# Shaping a nanobody against an Empedobacter lipocalin family protein

Target sequence: MLYFQRLHFSHLSSCNNDDDSNTSQSDLLQGTWKIKGEGYVENGKDVSYNLTSCDLKTTLEFTNDKFISEYYEGDEKETCYHSTGKGTWKLDGDKLSTTDQDGDNSVIKVEKLTKNEFIYRYDDGDYAIYVK

Starting nanobody (VHH): QVQLQESGGGLVQAGGSLRLSCAASGRTFRIKSMGWYRQAPGKERELVATIARGGSTNYADSVRGRFTIARDNAKNTVYLQMNSLNPEDTAVYYCNAPPNLGLYSNVPDYWGQGTQVTVSS

Predicted structure:
Amino acid sequence: MLYFQRLHFSHLSSCNNDDDSNTSQSDLLQGTWKIKGEGYVENGKDVSYNLTSCDLKTTLEFTNDKFISEYYEGDEKETCYHSTGKGTWKLDGDKLSTTDQDGDNSVIKVEKLTKNEFIYRYDDGDYAIYVK
Amino acid sequence: QVQLQESGGGLVQAGGSLRLSCAASGRTFRIKSMGWYRQAPGKERELVATIARGGSTNYADSVRGRFTIARDNAKNTVYLQMNSLNPEDTAVYYCNAPPNLGLYSNVPDYWGQGTQVTVSS
């Protein structure tokens, strides 16, 4: 095991992984995410909305440069409203740019992105939490 | 879902005033902007005024200086104060709220059922 050599190369690898970090962000976003929460900011604090069983069906899928949204909403006692959206995306640092199926462009801020959690935030403080 | 309910419409003499209200209920967290549109007989629906959650307003040229939009975020209610009314203001007035759904593109705006405003000469 060239353990000392590995520590030496590990030092090189861990010190300067800008490309790996950027690639990791785009790779982390790939796949299907389920909504866990949404909310807004009031008095400098996040306030979460109570999601219904309909809301919780909502997913986002990112595959290569495309996304598919399966949006659900409804009251606990109603048939769920459902809509499918499609578009393309680009992640540049913490900015997620999208172009929807109508050609409309949007930019949101990625606040957190790990293998298990994806949080994005609008410029007015509203946010959404997705999980894998 | 969000439900929008207008009130305050009616018959008023030219030069008079009327105040419309629109109360949002249900999942009101999804509302950022609220506004009023109107549709006169034989015409397309047109924007009257909008107000952002933070209070920023926008008005159609035809109502600027005569109409004032305001909102009470605690009550999820938007108001339209209409002064110096003239017969051309006769229309059905609709409350409108676009949804706050960022990455979701295929969700239509929320609309009220409308309230009639009739201005007699």

The site lies mostly on the lipocalin's strands, mixing hydrophobic residues (Leu60, Phe67, Ile108), tyrosines (Tyr71, Tyr122) and acidic residues (Glu38, Glu73, Asp126). Numbering is sequential along each chain and follows no antibody scheme.

Every structure and effect described here comes from a computer's prediction of the interface, not from measurement. Each mutant is compared with the parent sequence, the best nanobody so far, and its changes are kept only where stated.

## The CDR3 and CDR1 loops

What do L103Y and V107Y do in CDR3, when the starting nanobody has no reliable placement on the target?

Prediction: The mutant comes out behind. It also lacks a reliable placement, so contacts cannot explain why.

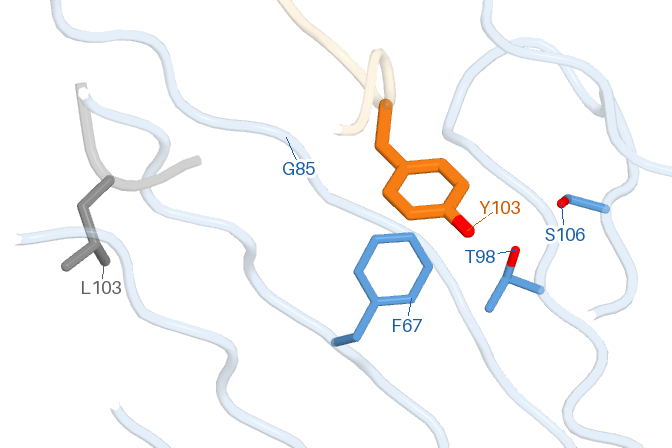
L103Y (old side chain gray, new orange) is shown with target Phe67, Thr98 and Ser106 in blue. These views use one predicted model apiece and draw its polar contacts as dashes; the description keeps to bonds found in a majority of the models.

What about K32D, a CDR1 charge reversal, with L101I in CDR3, where neither old residue has dependable contacts?

Prediction: Modelled binding is essentially unchanged, and the nanobody's position remains uncertain.

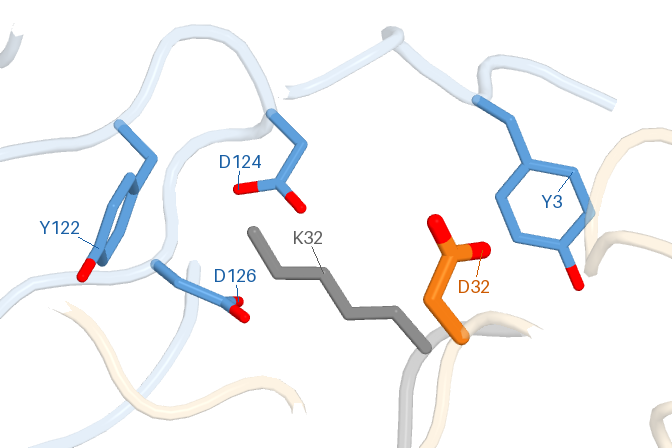
K32D is shown with target Tyr122, Asp124 and Asp126.

How does the still unplaced CDR3 respond to N100S and G102V?

Prediction: The modelled interface improves, and both changes are kept. A defined complex emerges in which Ser100 grazes target Tyr122, while Val102 rests against target Ser106, Ile108 and Tyr122 and hydrogen-bonds to that tyrosine through its backbone. Valine may add nonpolar surface and stiffen the loop, though neither change is tested alone.

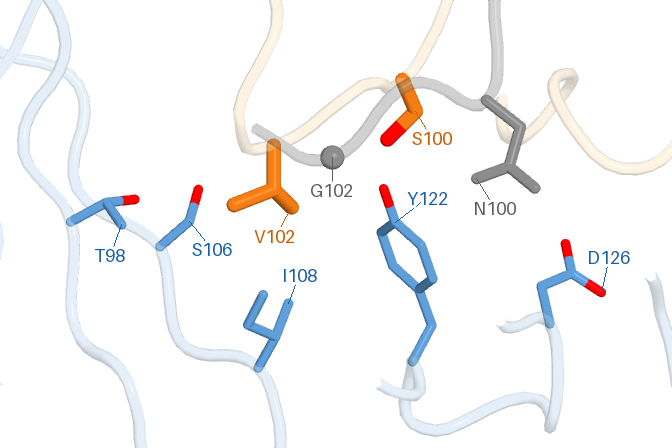
G102V and N100S are shown with target Ser106, Ile108 and Tyr122.

What follows R27Y and Y110W, where CDR1's Arg27 forms a salt bridge with target Asp55 and CDR3's Tyr110 hydrogen-bonds to target Glu73?

Prediction: The pair is predicted to diminish binding. The nanobody shifts, with Tyr27 hydrogen-bonding to target Asp55 and lying against target Glu73 and Gly74, while Trp110 hardly reaches Glu73. The original residues may suit this acidic patch better.

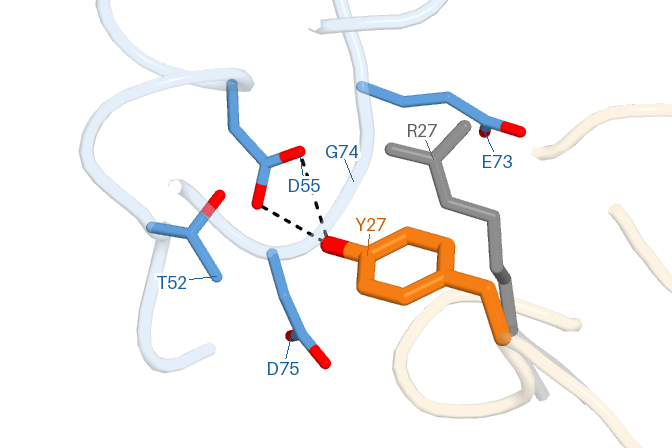
R27Y is shown with target Asp55, Glu73 and Gly74.

What happens with F29P and P108Y, given that Phe29 in CDR1 touches target Glu38 and Tyr49, and Pro108 in CDR3 touches target Tyr81?

Prediction: The modelled interface deteriorates sharply, leaving no trustworthy placement. Adding one proline and removing another could distort both loops.

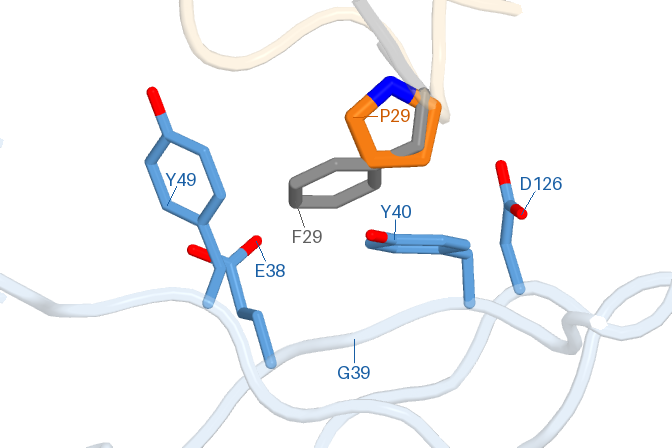
F29P is shown with target Glu38, Tyr49 and Asp126.

## Around the strand surface

What does N106T do in CDR3, where Asn106 hydrogen-bonds to the backbone of target Thr84?

Prediction: It is predicted to destabilize the complex, whose arrangement becomes uncertain. A shorter, branched threonine may fit poorly beside this strand.

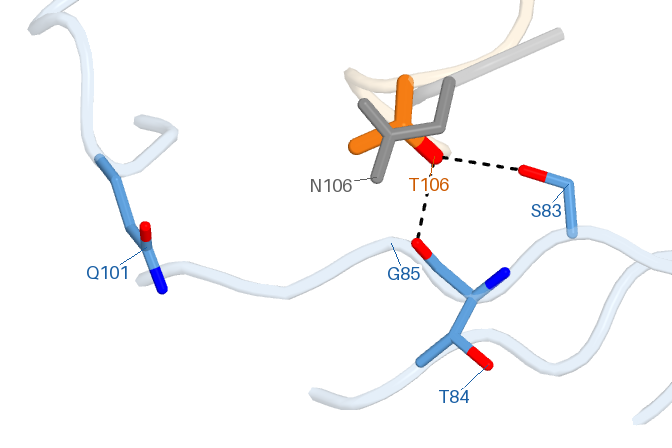
N106T is shown with target Ser83, Thr84 and Gly85.

How does P108L fare, replacing the proline that rests on target Tyr81?

Prediction: It comes out behind, with no dependable placement. Since leucine is also nonpolar, proline's contribution may lie in shaping CDR3.

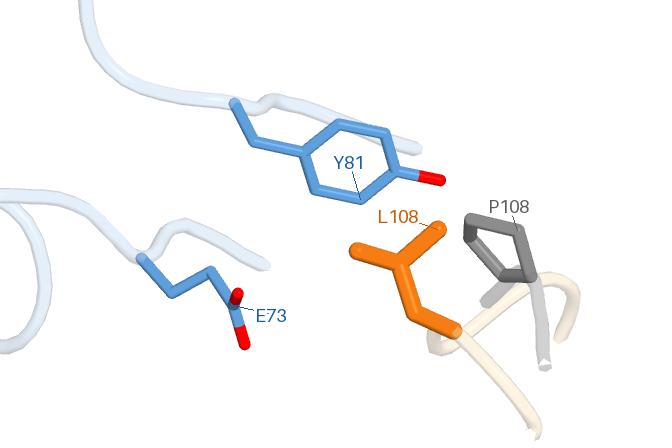
P108L is shown with target Glu73 and Tyr81.

CDR1's Gly26 makes no consistent contact, while CDR3's Tyr104 touches target Thr58, Leu60, Ser69 and Tyr71 and hydrogen-bonds to target Tyr130. What do G26T and Y104F do?

Prediction: Together they are predicted to diminish binding, and the nanobody's position becomes unclear. The mutant gives up both glycine's flexibility and tyrosine's hydroxyl, so neither change can be singled out.

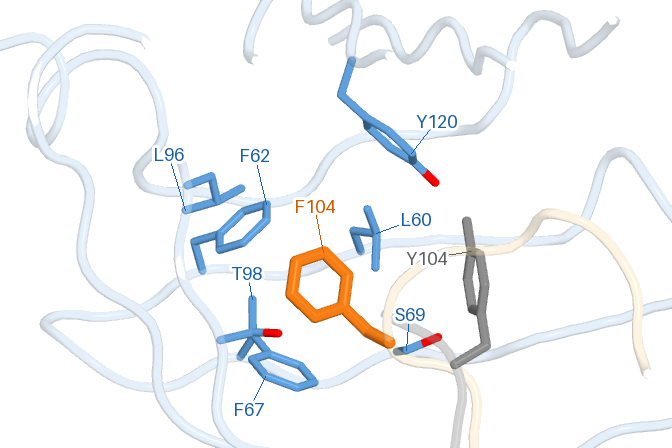
Y104F is shown with target Leu60, Phe67 and Ser69.

CDR3's Leu103 sits among target Leu60, Phe67, Ile108 and Tyr120, with its backbone hydrogen-bonded to target Ser69. What is the effect of L103F?

Prediction: The change is predicted to boost binding and joins the parent sequence. Phe103 retains those contacts and adds target Phe62, Leu96 and Thr98, while binder Ser105 gains a hydrogen bond to target Asp100. The larger ring probably fills this hydrophobic pocket more completely.

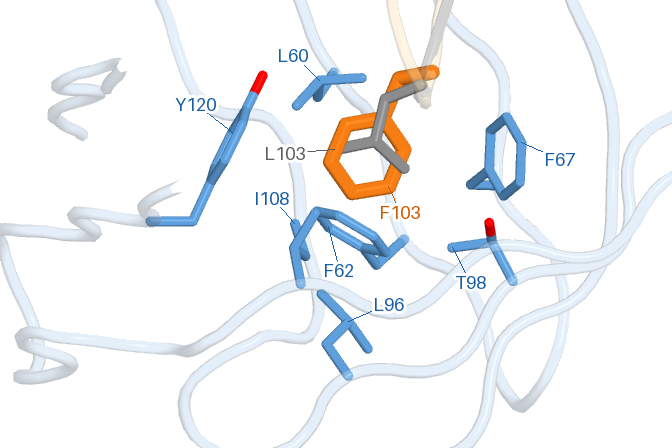
L103F is shown with target Leu60, Phe62, Phe67, Leu96 and Tyr120.

What if V107G removes the CDR3 side chain that leans on target Tyr71?

Prediction: The mutant comes out about level and is not kept. Gly107 only brushes target Tyr71, Tyr81 and Ser83, and binder Leu101 also loses its contact with Tyr71. New salt bridges, from binder Arg30 to target Asp55 and binder Arg53 to target Asp126, may compensate.

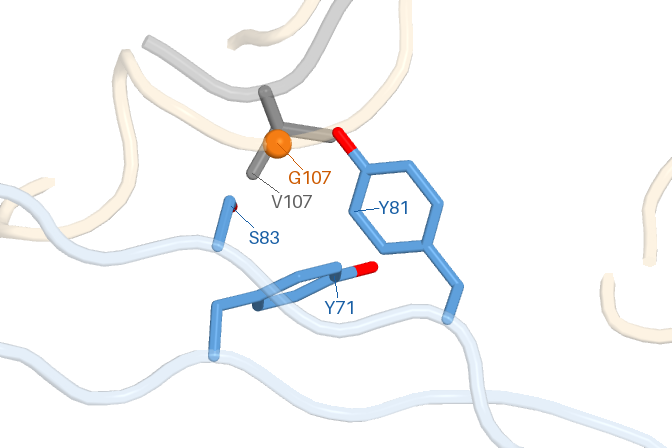
V107G is shown with target Tyr71, Tyr81 and Ser83.

## Tyrosines and acidic patches

In CDR1, Phe29 lies against target Glu38 and Tyr49, while Arg30 forms a salt bridge with Glu38 and a hydrogen bond with target Tyr71. What do F29L and R30N bring?

Prediction: They are predicted to destabilize the complex greatly. The nanobody moves, leaving Leu29 skimming target Tyr49 and Asn50, and Asn30 hydrogen-bonded to target Glu73. Binder Ser105 loses its bond to target Asp100. The missing aromatic ring and positive charge may both contribute.

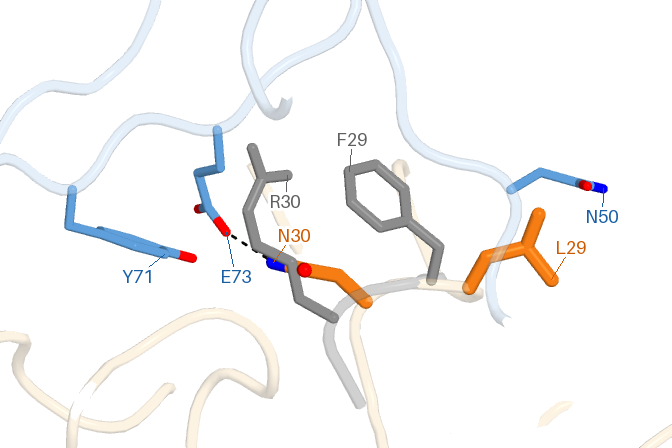
F29L and R30N are shown with target Asn50, Tyr71 and Glu73.

What comes of Y104G and P108I, with Tyr104 lying against target Leu60 and Tyr71, and Pro108 against target Tyr81?

Prediction: The modelled interface deteriorates. Ile108 still meets target Tyr81, but the nanobody shifts, Gly104 makes only glancing contacts, and binder Val102 loses its backbone bond to target Tyr122. Removing both rings may loosen CDR3.

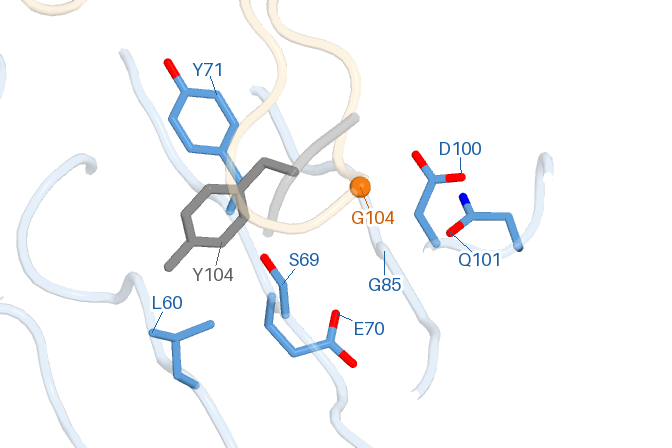
Y104G is shown with target Leu60, Ser69 and Tyr71.

How do S100D and Y104F combine, where Ser100 grazes target Tyr122 and Tyr104 hydrogen-bonds to target Tyr130?

Prediction: This mutant comes out far ahead and becomes the parent sequence. Binder Asp100 still only grazes target Tyr122. Phe104 keeps the packing against target Thr58, Leu60, Ser69 and Tyr71 without the hydrogen bond. Binder Arg27 trades its salt bridge to target Asp55 for packing and gains target Thr58 and Tyr71, while binder Arg30 loses its bridge to target Glu38.

These contacts do not readily explain so large a gain, and neither change can take sole credit. The hydroxyl appears dispensable here, so the earlier loss with Y104F may reflect G26T or the different parent sequence.

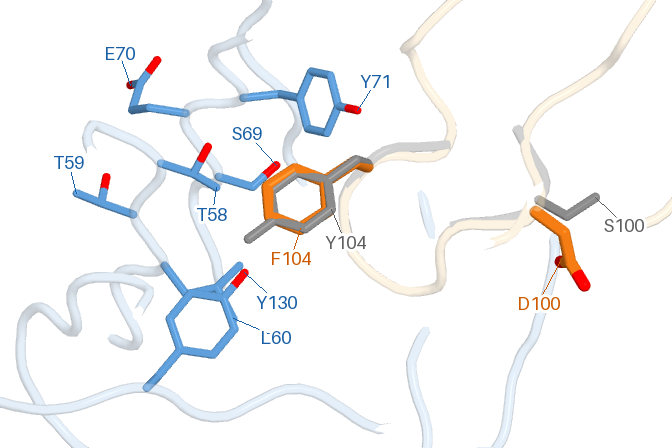
Y104F and S100D are shown with target Thr58, Leu60, Tyr71 and Tyr130.

What does N106D do, now that Asn106 hydrogen-bonds to target Ser83 and the Thr84 backbone and touches target Gly85?

Prediction: Modelled binding holds steady, and the parent sequence stays. Asp106 keeps the bond to target Ser83 and rests against Thr84 and Gly85. Considering the threonine result, shape may matter more than charge here.

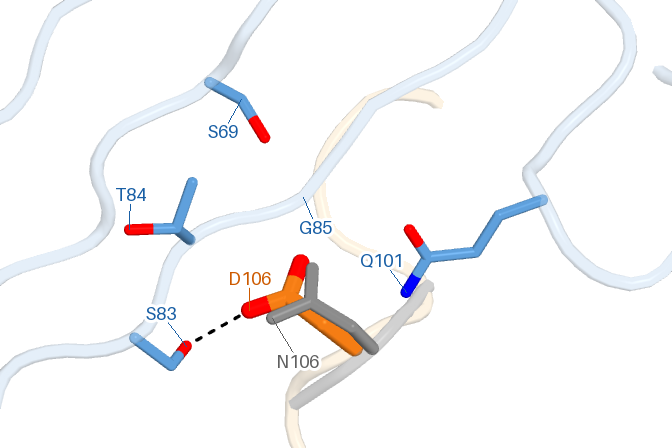
N106D is shown with target Ser83, Thr84 and Gly85.

Binder Arg27 now forms a salt bridge with target Glu38 and hydrogen bonds with target Thr58 and the Tyr72 backbone, while binder Tyr110 hydrogen-bonds to target Glu73. What about R27K and Y110V?

Prediction: The pair is predicted to diminish binding severely. Neither new residue holds a lasting contact, and the nanobody shifts, drawing its Phe29 away from target Glu38 and Tyr49. Lysine keeps the charge but probably cannot reproduce arginine's hydrogen-bond network, and valine may be too short to reach the target.

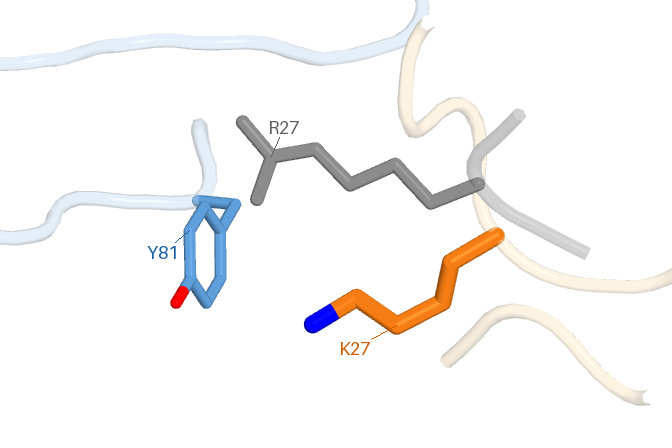
R27K is shown with target Tyr81.

What follows S105A and V107S in CDR3, where Ser105 hydrogen-bonds to target Asp100 and Val107 touches target Tyr71?

Prediction: The mutant falls far behind. Both new residues touch the same partners, but alanine has no hydroxyl for the hydrogen bond. Binder Leu101 leaves target Tyr71, and binder Asn106 rearranges its bonds. The earlier tolerance of V107G points toward S105A as the cause, without isolating it.

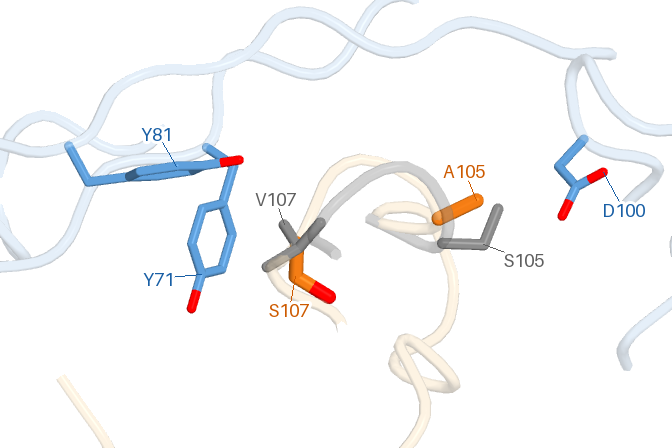
S105A and V107S are shown with target Tyr71, Tyr81 and Asp100.

## The whole interface

The best design carries N100D, G102V, L103F and Y104F. It comes out far ahead of the start in the prediction, with a confidently modelled interface.

Final nanobody: QVQLQESGGGLVQAGGSLRLSCAASGRTFRIKSMGWYRQAPGKERELVATIARGGSTNYADSVRGRFTIARDNAKNTVYLQMNSLNPEDTAVYYCNAPPDLVFFSNVPDYWGQGTQVTVSS

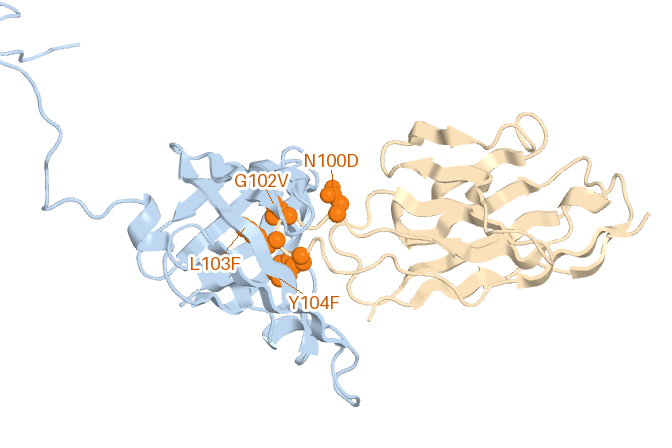
The final complex shows the target in pale blue, the nanobody in pale orange and the changed side chains as orange spheres.

What does this target want from a binder?

The predictions favor a nonpolar CDR3 segment against the strands: valine at 102, phenylalanine filling the pocket at 103, and an aromatic ring at 104. Of these, only Phe103 shows its benefit in isolation, and the role of binder Asp100 remains unexplained. Around this core, they favor hydrogen-bonding side chains, with serine at 105, asparagine or aspartate at 106, and tyrosine at 110. In CDR1, they favor keeping Arg27 and Arg30 facing the target's acidic residues and Phe29 against its tyrosines.

They disfavor threonine at 106, replacing Pro108, and paired changes that strip away the contacting rings, the arginines or the Ser105 hydroxyl.